A tryptophan on one of the target's helices, with an aspartate about a turn away and a proline-rich loop nearby, was the landmark of this site on the damage-inducible protein DinB from Pseudomonadota. The design set against it was an 87-residue minibinder. All the structures here were computer models, and all effects on binding were predicted from them rather than measured.

Target sequence: MSADAEHLRRLMHYSAWANNVLYAALSGVDESVLARPRPGRPAGAIGVLGHIYVVGMIWKAHLTRQAHGLRTRSLEAPPPLSTLQAWQADLDQWYLQFASNLPADWRSTSIGFHFVDGGTGSMTAEEMLLHVANHGTYHRGYVADMLYEAGLKPPTMDLPVFIREAAPR

Starting binder: QGFNYAGINFEEMSPELKEALKLVFNFYVAYIASLQAKNNYNPVDVEKVVTLESVLEFAKKKGIEVDEETLKEAIEIFKIYDKHPPR

This is the structural model for those sequences.
């Protein structure tokens, strides 16, 4: 595996770890706090977590050149937190396996796809994995901000913490 | 009303069944996290991993009391919830 392929695998591992850390911290939070509506986020923090999951499912479909059938980038009826956490953990495991077994053309071949809103795009598998990791990190920041707003301290999800605690080498 | 998936309505479950279901999901997440900690990214065989015995052992380690018949029901529900996409 090339050094660049190793970086993608490590980035997917970080994303899985960060999701686990965040969900573990949320398990002690009242569900009414997690579901508190926010401007542009009517399902609150659990809605943002659902969005991370749904977007991850969409890009999995693009990476595998499969239809996904999703009409929005949000869960219409979010499941209980522990259920959503397990769905996310399964998806994260799939991304880890995919990044560990990248197709030969992962960097050279663009894959065509349609956005949920009907626009078209073309990205390599490398770019899609970078997007999934970046998107997850971006939206976990919103969940962290919602915790601060509720008077809670979010967990530390920094890459150096991941390296120290989950990937010591 | 509430979350209804694959014909199963979560909000209508007894408090005991809801807690048992949470325990099964928490066990499964902990199992996957342990694989990731070992750089093991293989697909998970749910039927082999999520068993009455494995979840009872997890509950004992966490100091959680659970009724065995309730837990058997929760495991069957877990397998339904775990298989579905959000479509």
């Amino acid at each position: 595996m090339s050094a660049d392929a190793e970086h993608l695998r490590r980035l997917m591992h970080y994303s899985a770890w960060a999701n686990n850390v965040l969900y573990a911290a949320l398990s002690g939070v009242d569900e009414s706090v997690l579901a508190r509506p926010r401007p542009g986020r009517p399902a609150g923090a659990i809605g943002v977590l659902g969005h991370i999951y749904v977007v991850g499912m969409i890009w999995k479909a693009h990476l595998t050149r499969q239809a996904h059938g999703l009409r929005t980038r949000s869960l219409e009826a979010p499941p209980p937190l522990s259920t959503l956490q397990a769905w996310q953990a399964d998806l994260d495991q799939w991304y880890l396996q995919f990044a560990s077994n990248l197709p030969a053309d992962w960097r050279s071949t663009s894959i065509g796809f349609h956005f949920v809103d009907g626009g078209t795009g073309s990205m390599t598998a490398e770019e899609m994995l970078l997007h999934v990791a970046n998107h997850g990190t971006y939206h976990r920041g919103y969940v962290a901000d919602m915790l601060y707003e509720a008077g809670l301290k979010p967990p530390t999800m920094d890459l150096p913490v991941f390296i120290r605690e989950a990937a010591p080498r | 009303q509430g979350f209804n998936y694959a014909g199963i309505n979560f909000e209508e479950m007894s408090p005991e069944l809801k807690e048992a279901l949470k325990l099964v999901f928490n066990f499964y997440v902990a199992y996957i996290a342990s694989l990731q900690a070992k750089n093991n990214y293989n697909p998970v065989d749910v039927e082999k991993v999520v068993t009455l015995e494995s979840v009872l052992e997890f509950a004992k380690k966490k100091g959680i009391e659970v009724d065995e018949e309730t837990l058997k029901e929760a495991i069957e529900i877990f397998k339904i919830y775990d298989k579905h996409p959000p479509r």

At the start, the binder's first helix lay along the target helix bearing Trp87 and Asp90, presenting its own Phe25, Tyr28, Val29, Ile32 and Gln36. In the following loop, binder Tyr41 reached target Arg9, His13, Leu96 and Gln97. Binder Phe3 and Phe10 rested on the target's proline-rich loop, and Pro86 in the binder's tail met target Tyr53. Each variant was compared with the reference, meaning the best design up to that point.

The Phe10Tyr variant of the binder gained predicted affinity and became the reference. This loop residue lay against target Pro80 with either ring, while binder Tyr81 lost its contact with target Thr83. Tyrosine kept the aromatic face that suits a proline and added a hydroxyl, but no new partner appeared in this model, so the contacts did not explain the gain.

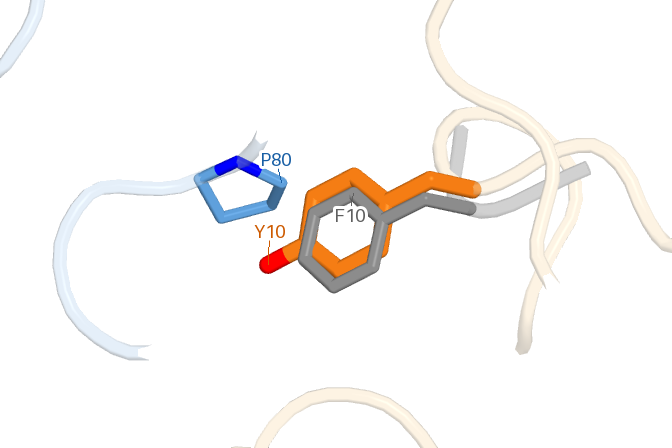
Binder Phe10Tyr beside target Pro80, with the old side chain in gray, the new one in orange and target residues in blue. In every panel, a dashed line is a polar contact in that particular model; the text follows the consensus of the predictions, so the two can differ.

The Pro85Arg mutation left computed affinity about where it was, and it was not kept. In the binder's tail, proline had rested on target Trp87. Arginine held that contact and added a salt bridge to target Asp90, while binder Pro86 gained a backbone hydrogen bond to target Tyr53 and a contact with target Leu75. The cost of desolvating the charges and giving up a rigid proline may have offset these additions.

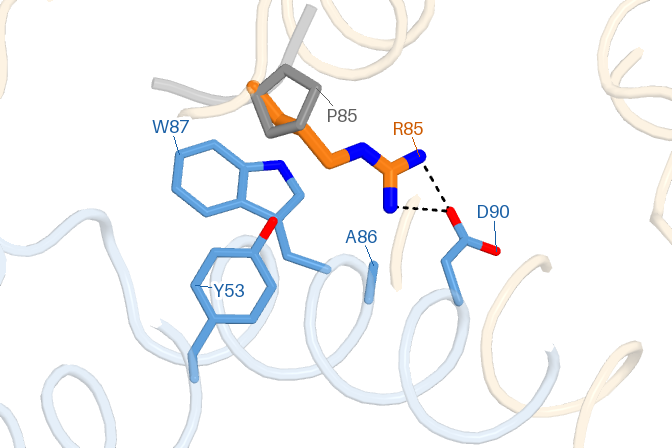
Binder Pro85Arg with target Tyr53, Ala86, Trp87 and Asp90.

In models of the complex, the Phe3Ile/Pro86Arg variant bound far less favorably than the reference. Binder Phe3 had covered target Pro79, Pro80 and Trp87, and binder Pro86 had leaned on the same tryptophan. The mutant could not be placed reliably on the target, so there were no new contacts to interpret. Taking rings away from Trp87 at both ends of the binder chain was a plausible cause, though neither mutation was tested alone.

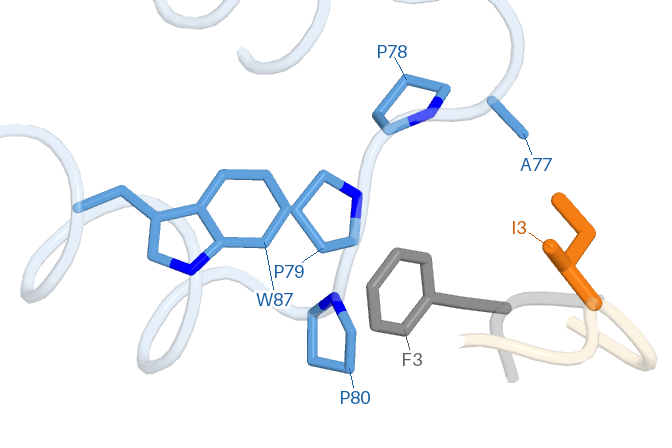
Binder Phe3Ile with target Ala77, Pro78, Pro79, Pro80 and Trp87.

With Gln36His/Tyr41Ser installed, the design was predicted to be a far inferior binder. On the binder's first helix, histidine preserved glutamine's hydrogen bond to target Gln93, traded target Leu96 for Ala16, and made a backbone hydrogen bond with target His13. In the loop, serine still touched target Leu96 and Gln97 but lost tyrosine's hydrogen bond and packing with target Arg9, which bonded to binder Asn39 instead. Binder Phe3 also left target Trp87. Removing the large ring probably hurt, although its share could not be separated from the histidine's.

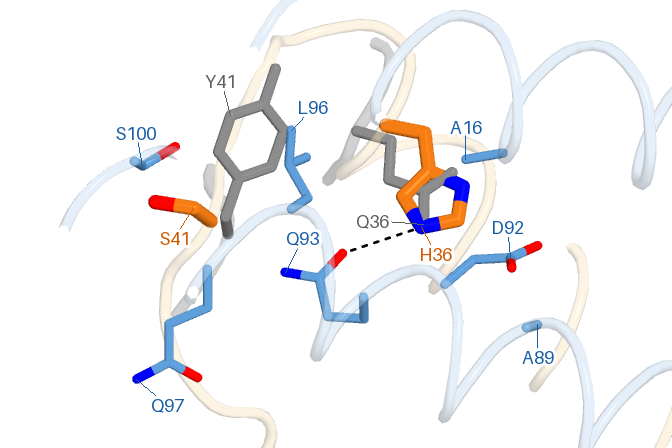
Binder Gln36His/Tyr41Ser with target Ala16, Gln93, Leu96, Gln97 and their neighbors.

Predicted affinity after Ala33Lys was sharply reduced. Alanine, on the binder's first helix, had only grazed target Asn20. Lysine pressed against it, and binder Tyr81 regained target Thr83. The contacts alone did not account for so large a loss, but a long, charged side chain may have been too crowded there, with no acidic partner to compensate.

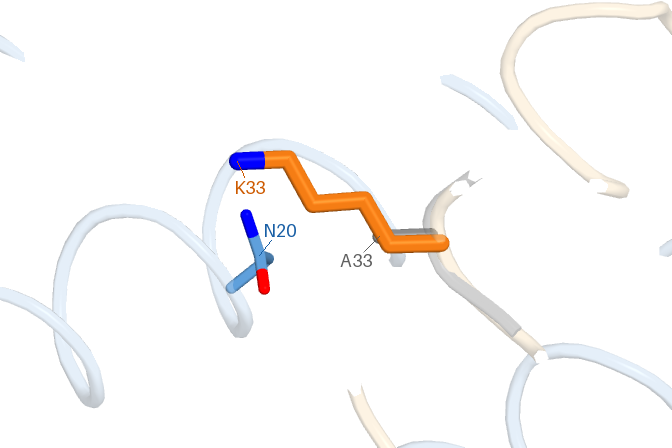
Binder Ala33Lys beside target Asn20.

The Pro85Leu variant gained affinity in the calculations and became the reference, carrying Tyr10 with it. Leucine sat against target Trp87 as proline had, but the rest of the tail rearranged. Binder Pro86 moved from target Trp87 to Met57, and binder Arg87 formed a salt bridge with target Asp90. A hydrophobic side chain suits an indole ring, and the freer backbone may have helped the neighbors find their new partners.

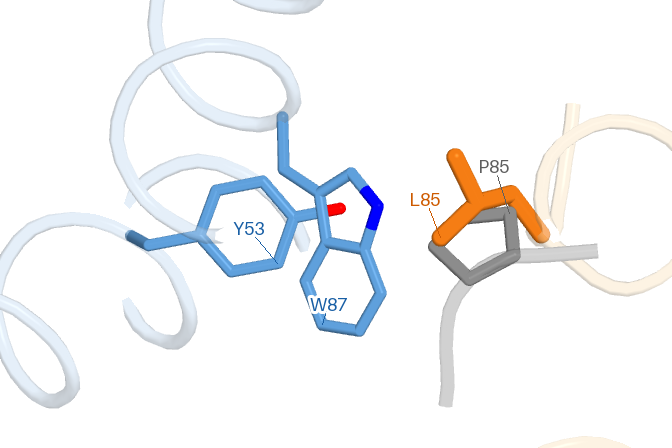
Binder Pro85Leu with target Tyr53 and Trp87.

The Phe25Ala mutation spared predicted affinity, and the reference stayed as it was. Phenylalanine on the binder's first helix had spanned target Ser82, Thr83 and Ala86, whereas alanine reached only Ser82. Binder Phe78 picked up target Ala86, and binder Tyr5 lost target Trp87. The ring apparently added little on this patch of small, partly polar residues, perhaps because Phe78 could cover for it.

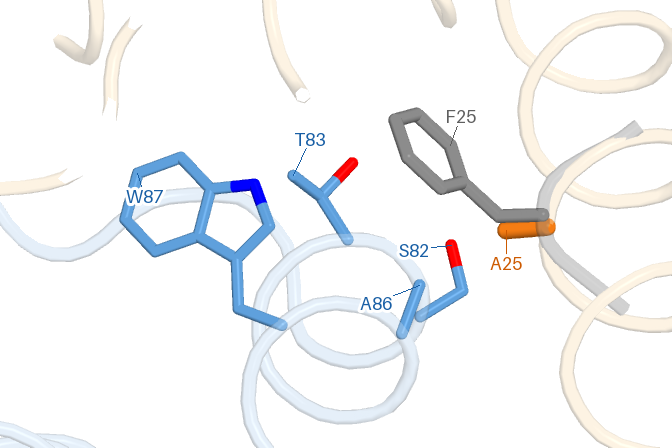
Binder Phe25Ala with target Ser82, Thr83, Ala86 and Trp87.

In the modelled complex, the Phe25Ala/Leu85Arg variant bound more favorably than the reference and replaced it. Binder Ala25 again touched only target Ser82, while Arg85 kept leucine's contact with target Trp87 and added a salt bridge to target Asp90. This time the binder shifted on the target. Its Phe3 left target Trp87 for Glu31, Ile46 and Pro78, and its Tyr41 let go of target Arg9. Since Ala25 and Arg85 had each made little difference earlier, the benefit seemed to depend on the combination. Possibly the smaller residue allowed a position in which the salt bridge was worth more.

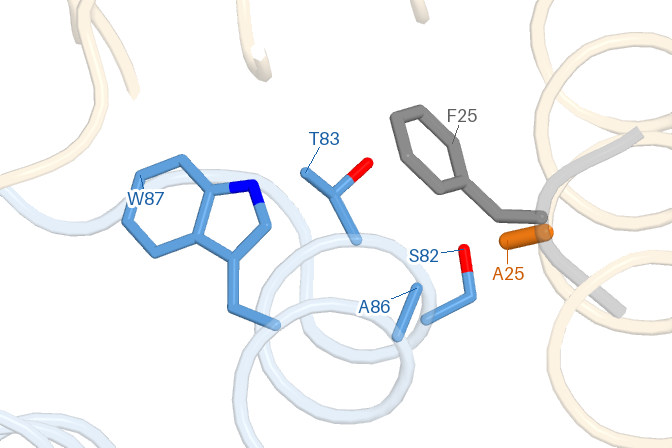
Binder Phe25Ala, from the Phe25Ala/Leu85Arg pair, with target Ser82, Thr83, Ala86 and Trp87.

With Val29Gln installed, the design was expected to be an inferior binder. Valine on the binder's first helix had fitted against target Gln85 and Ala86. Glutamine kept Gln85 and formed a hydrogen bond to target Asn20, but lost Ala86. Elsewhere, binder Arg85 touched target Tyr53, and binder Glu11 came close to the similarly charged target Glu31. The new hydrogen bond probably did not repay the lost nonpolar packing and the added repulsion.

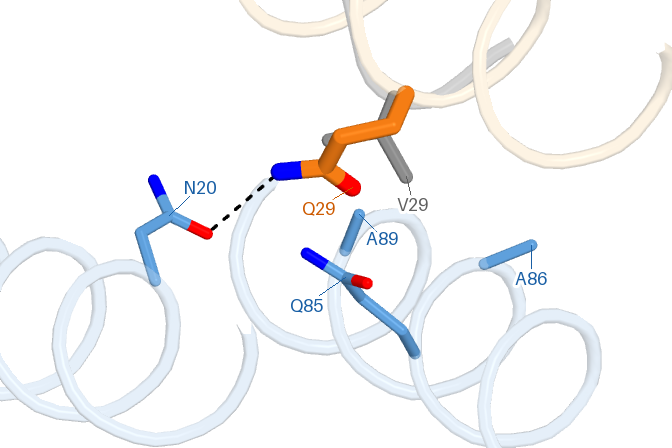
Binder Val29Gln with target Asn20, Gln85, Ala86 and Ala89.

Computed affinity after Ile32Tyr/Arg87Leu was reduced. On the binder's first helix, tyrosine covered target Ala89, Asp90 and Gln93 as isoleucine had, and added a hydrogen bond to Asp90. However, binder Tyr28 lost its own bond to that aspartate, along with its packing there and on target Ala86. At the binder's last position, leucine settled against target Met57 and His68, which arginine had only brushed in this reference. The bulkier Tyr32 may have displaced Tyr28, but the effects of the two mutations were not separated.

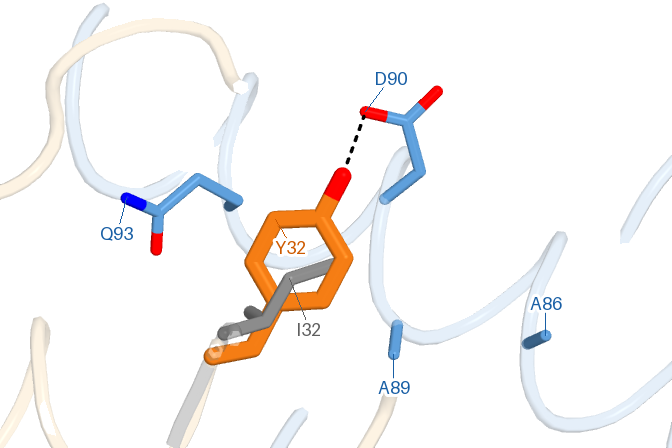
Binder Ile32Tyr with target Ala86, Ala89, Asp90 and Gln93.

The Arg85Pro variant lost predicted affinity. Proline still met target Trp87 but could not form the salt bridge to target Asp90. Parts of the earlier arrangement also returned: binder Phe3 went from target Glu31 and Ile46 back to Trp87, and binder Tyr41 rejoined target Arg9. Binder Tyr5 lost target Pro78 as well. This single change showed that the models preferred arginine to proline with binder Ala25 present, although the two had been about equal with Phe25.

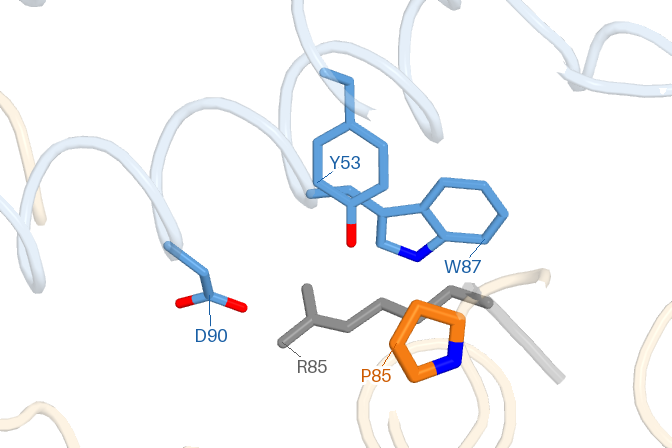
Binder Arg85Pro with target Tyr53, Trp87 and Asp90.

The Tyr41Met mutation compromised modelled affinity. In the reference, this loop tyrosine hydrogen-bonded to target His13 and lay across His13, Gln93, Leu96, Gln97 and Ser100. Methionine retained only Leu96 and Gln97, and binder Phe3 lost target Pro78. A flexible hydrophobic chain seemed a poor substitute for a broad ring with a polar tip.

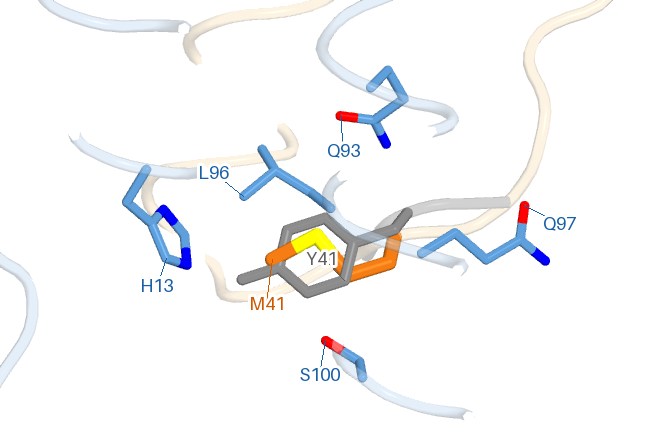
Binder Tyr41Met with target His13, Gln93, Leu96, Gln97 and Ser100.

In the computed complex, the Gln36Leu/Arg85Ile variant bound far less favorably than the reference. Leucine gave up glutamine's hydrogen bond to target Gln93 and its contact with Leu96, touching target Ala16 instead. Isoleucine left target Trp87 and Asp90 for Met57 and Lys60. The whole binder shifted, with its Phe3 losing target Glu31 and Ile46 and its Tyr5 losing target Pro78, although its Tyr41, Pro43 and Tyr81 found new contacts. Removing polar anchors from separate parts of the interface probably unseated it, but neither mutation could be blamed alone.

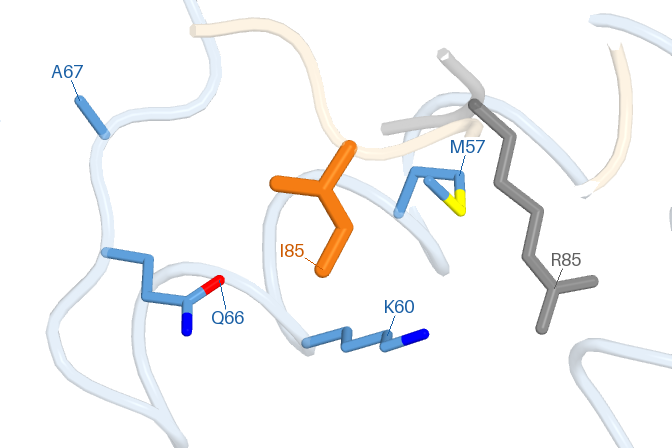
Binder Arg85Ile, with the old binder laid onto the new pose, near target Met57, Lys60, Gln66 and Ala67.

With Tyr41Gln installed, the design was predicted to be a weaker binder. Glutamine kept target Gln97 and made a hydrogen bond to target Asn101, but abandoned the rest of tyrosine's footprint, including target His13. Binder Asn42 also lost its backbone hydrogen bond to target Gln93, while binder Arg85 gained target Tyr53. Together with the methionine result, this suggested that neither polarity nor hydrophobicity alone could replace tyrosine.

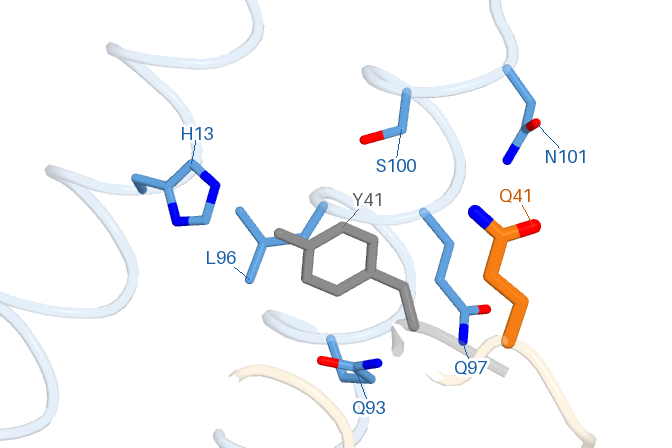
Binder Tyr41Gln with target His13, Gln93, Leu96, Gln97, Ser100 and Asn101.

Predicted affinity after Val29Thr was essentially unchanged, so valine stayed. Threonine held target Gln85 and lost target Ala86. Glutamine had lost the same contact and fared worse, so Ala86 alone was unlikely to explain that result. A compact, branched shape seemed to matter more here than being strictly nonpolar.

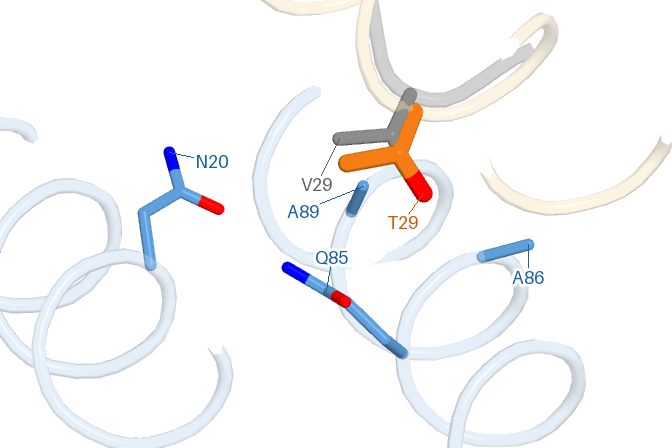
Binder Val29Thr with target Asn20, Gln85, Ala86 and Ala89.

The best design overall was Phe10Tyr/Phe25Ala/Pro85Arg. It was predicted to bind far better than the starting binder, and its interface was modelled with confidence.

Final binder: QGFNYAGINYEEMSPELKEALKLVANFYVAYIASLQAKNNYNPVDVEKVVTLESVLEFAKKKGIEVDEETLKEAIEIFKIYDKHRPR

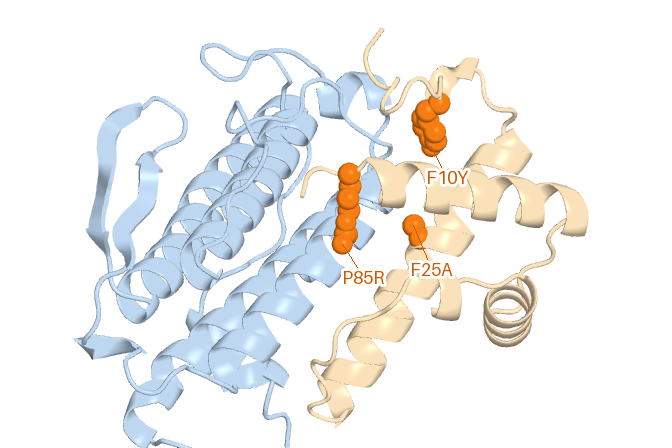
The whole final complex, with the target in pale blue, the binder in pale orange and the side chains that differ from the start as orange spheres.

The predictions favored a binder that engaged target Trp87 and Asp90 together. Binder Arg85 lay on the tryptophan and paired with the aspartate, an advantage seen when binder position 25 was a small alanine. Binder Tyr5 and Pro86 also flanked the tryptophan, while binder Tyr28 hydrogen-bonded to the aspartate with Ile32 packed alongside. Aromatic residues at binder positions 3, 5 and 10 covered the target's proline-rich loop, with tyrosine preferred at 10, where it bonded to target Glu31 in the final model. At the other end of the site, the models favored tyrosine at binder position 41, spanning target His13 and the helix around Leu96, with binder Gln36 and backbone hydrogen bonds at Asn40 and Asn42 holding target Gln93.

Along the binder's first helix, the predictions favored compact side chains, valine or threonine at 29 and alanine at 33, over the longer glutamine and lysine tried there. They also argued against replacing Tyr41 or restoring Pro85 once Ala25 was present. Phe3Ile/Pro86Arg, Gln36His/Tyr41Ser, Ile32Tyr/Arg87Leu and Gln36Leu/Arg85Ile were disfavored as pairs. Throughout, an extra hydrogen bond did not improve predicted binding when it came at the expense of well-fitted packing.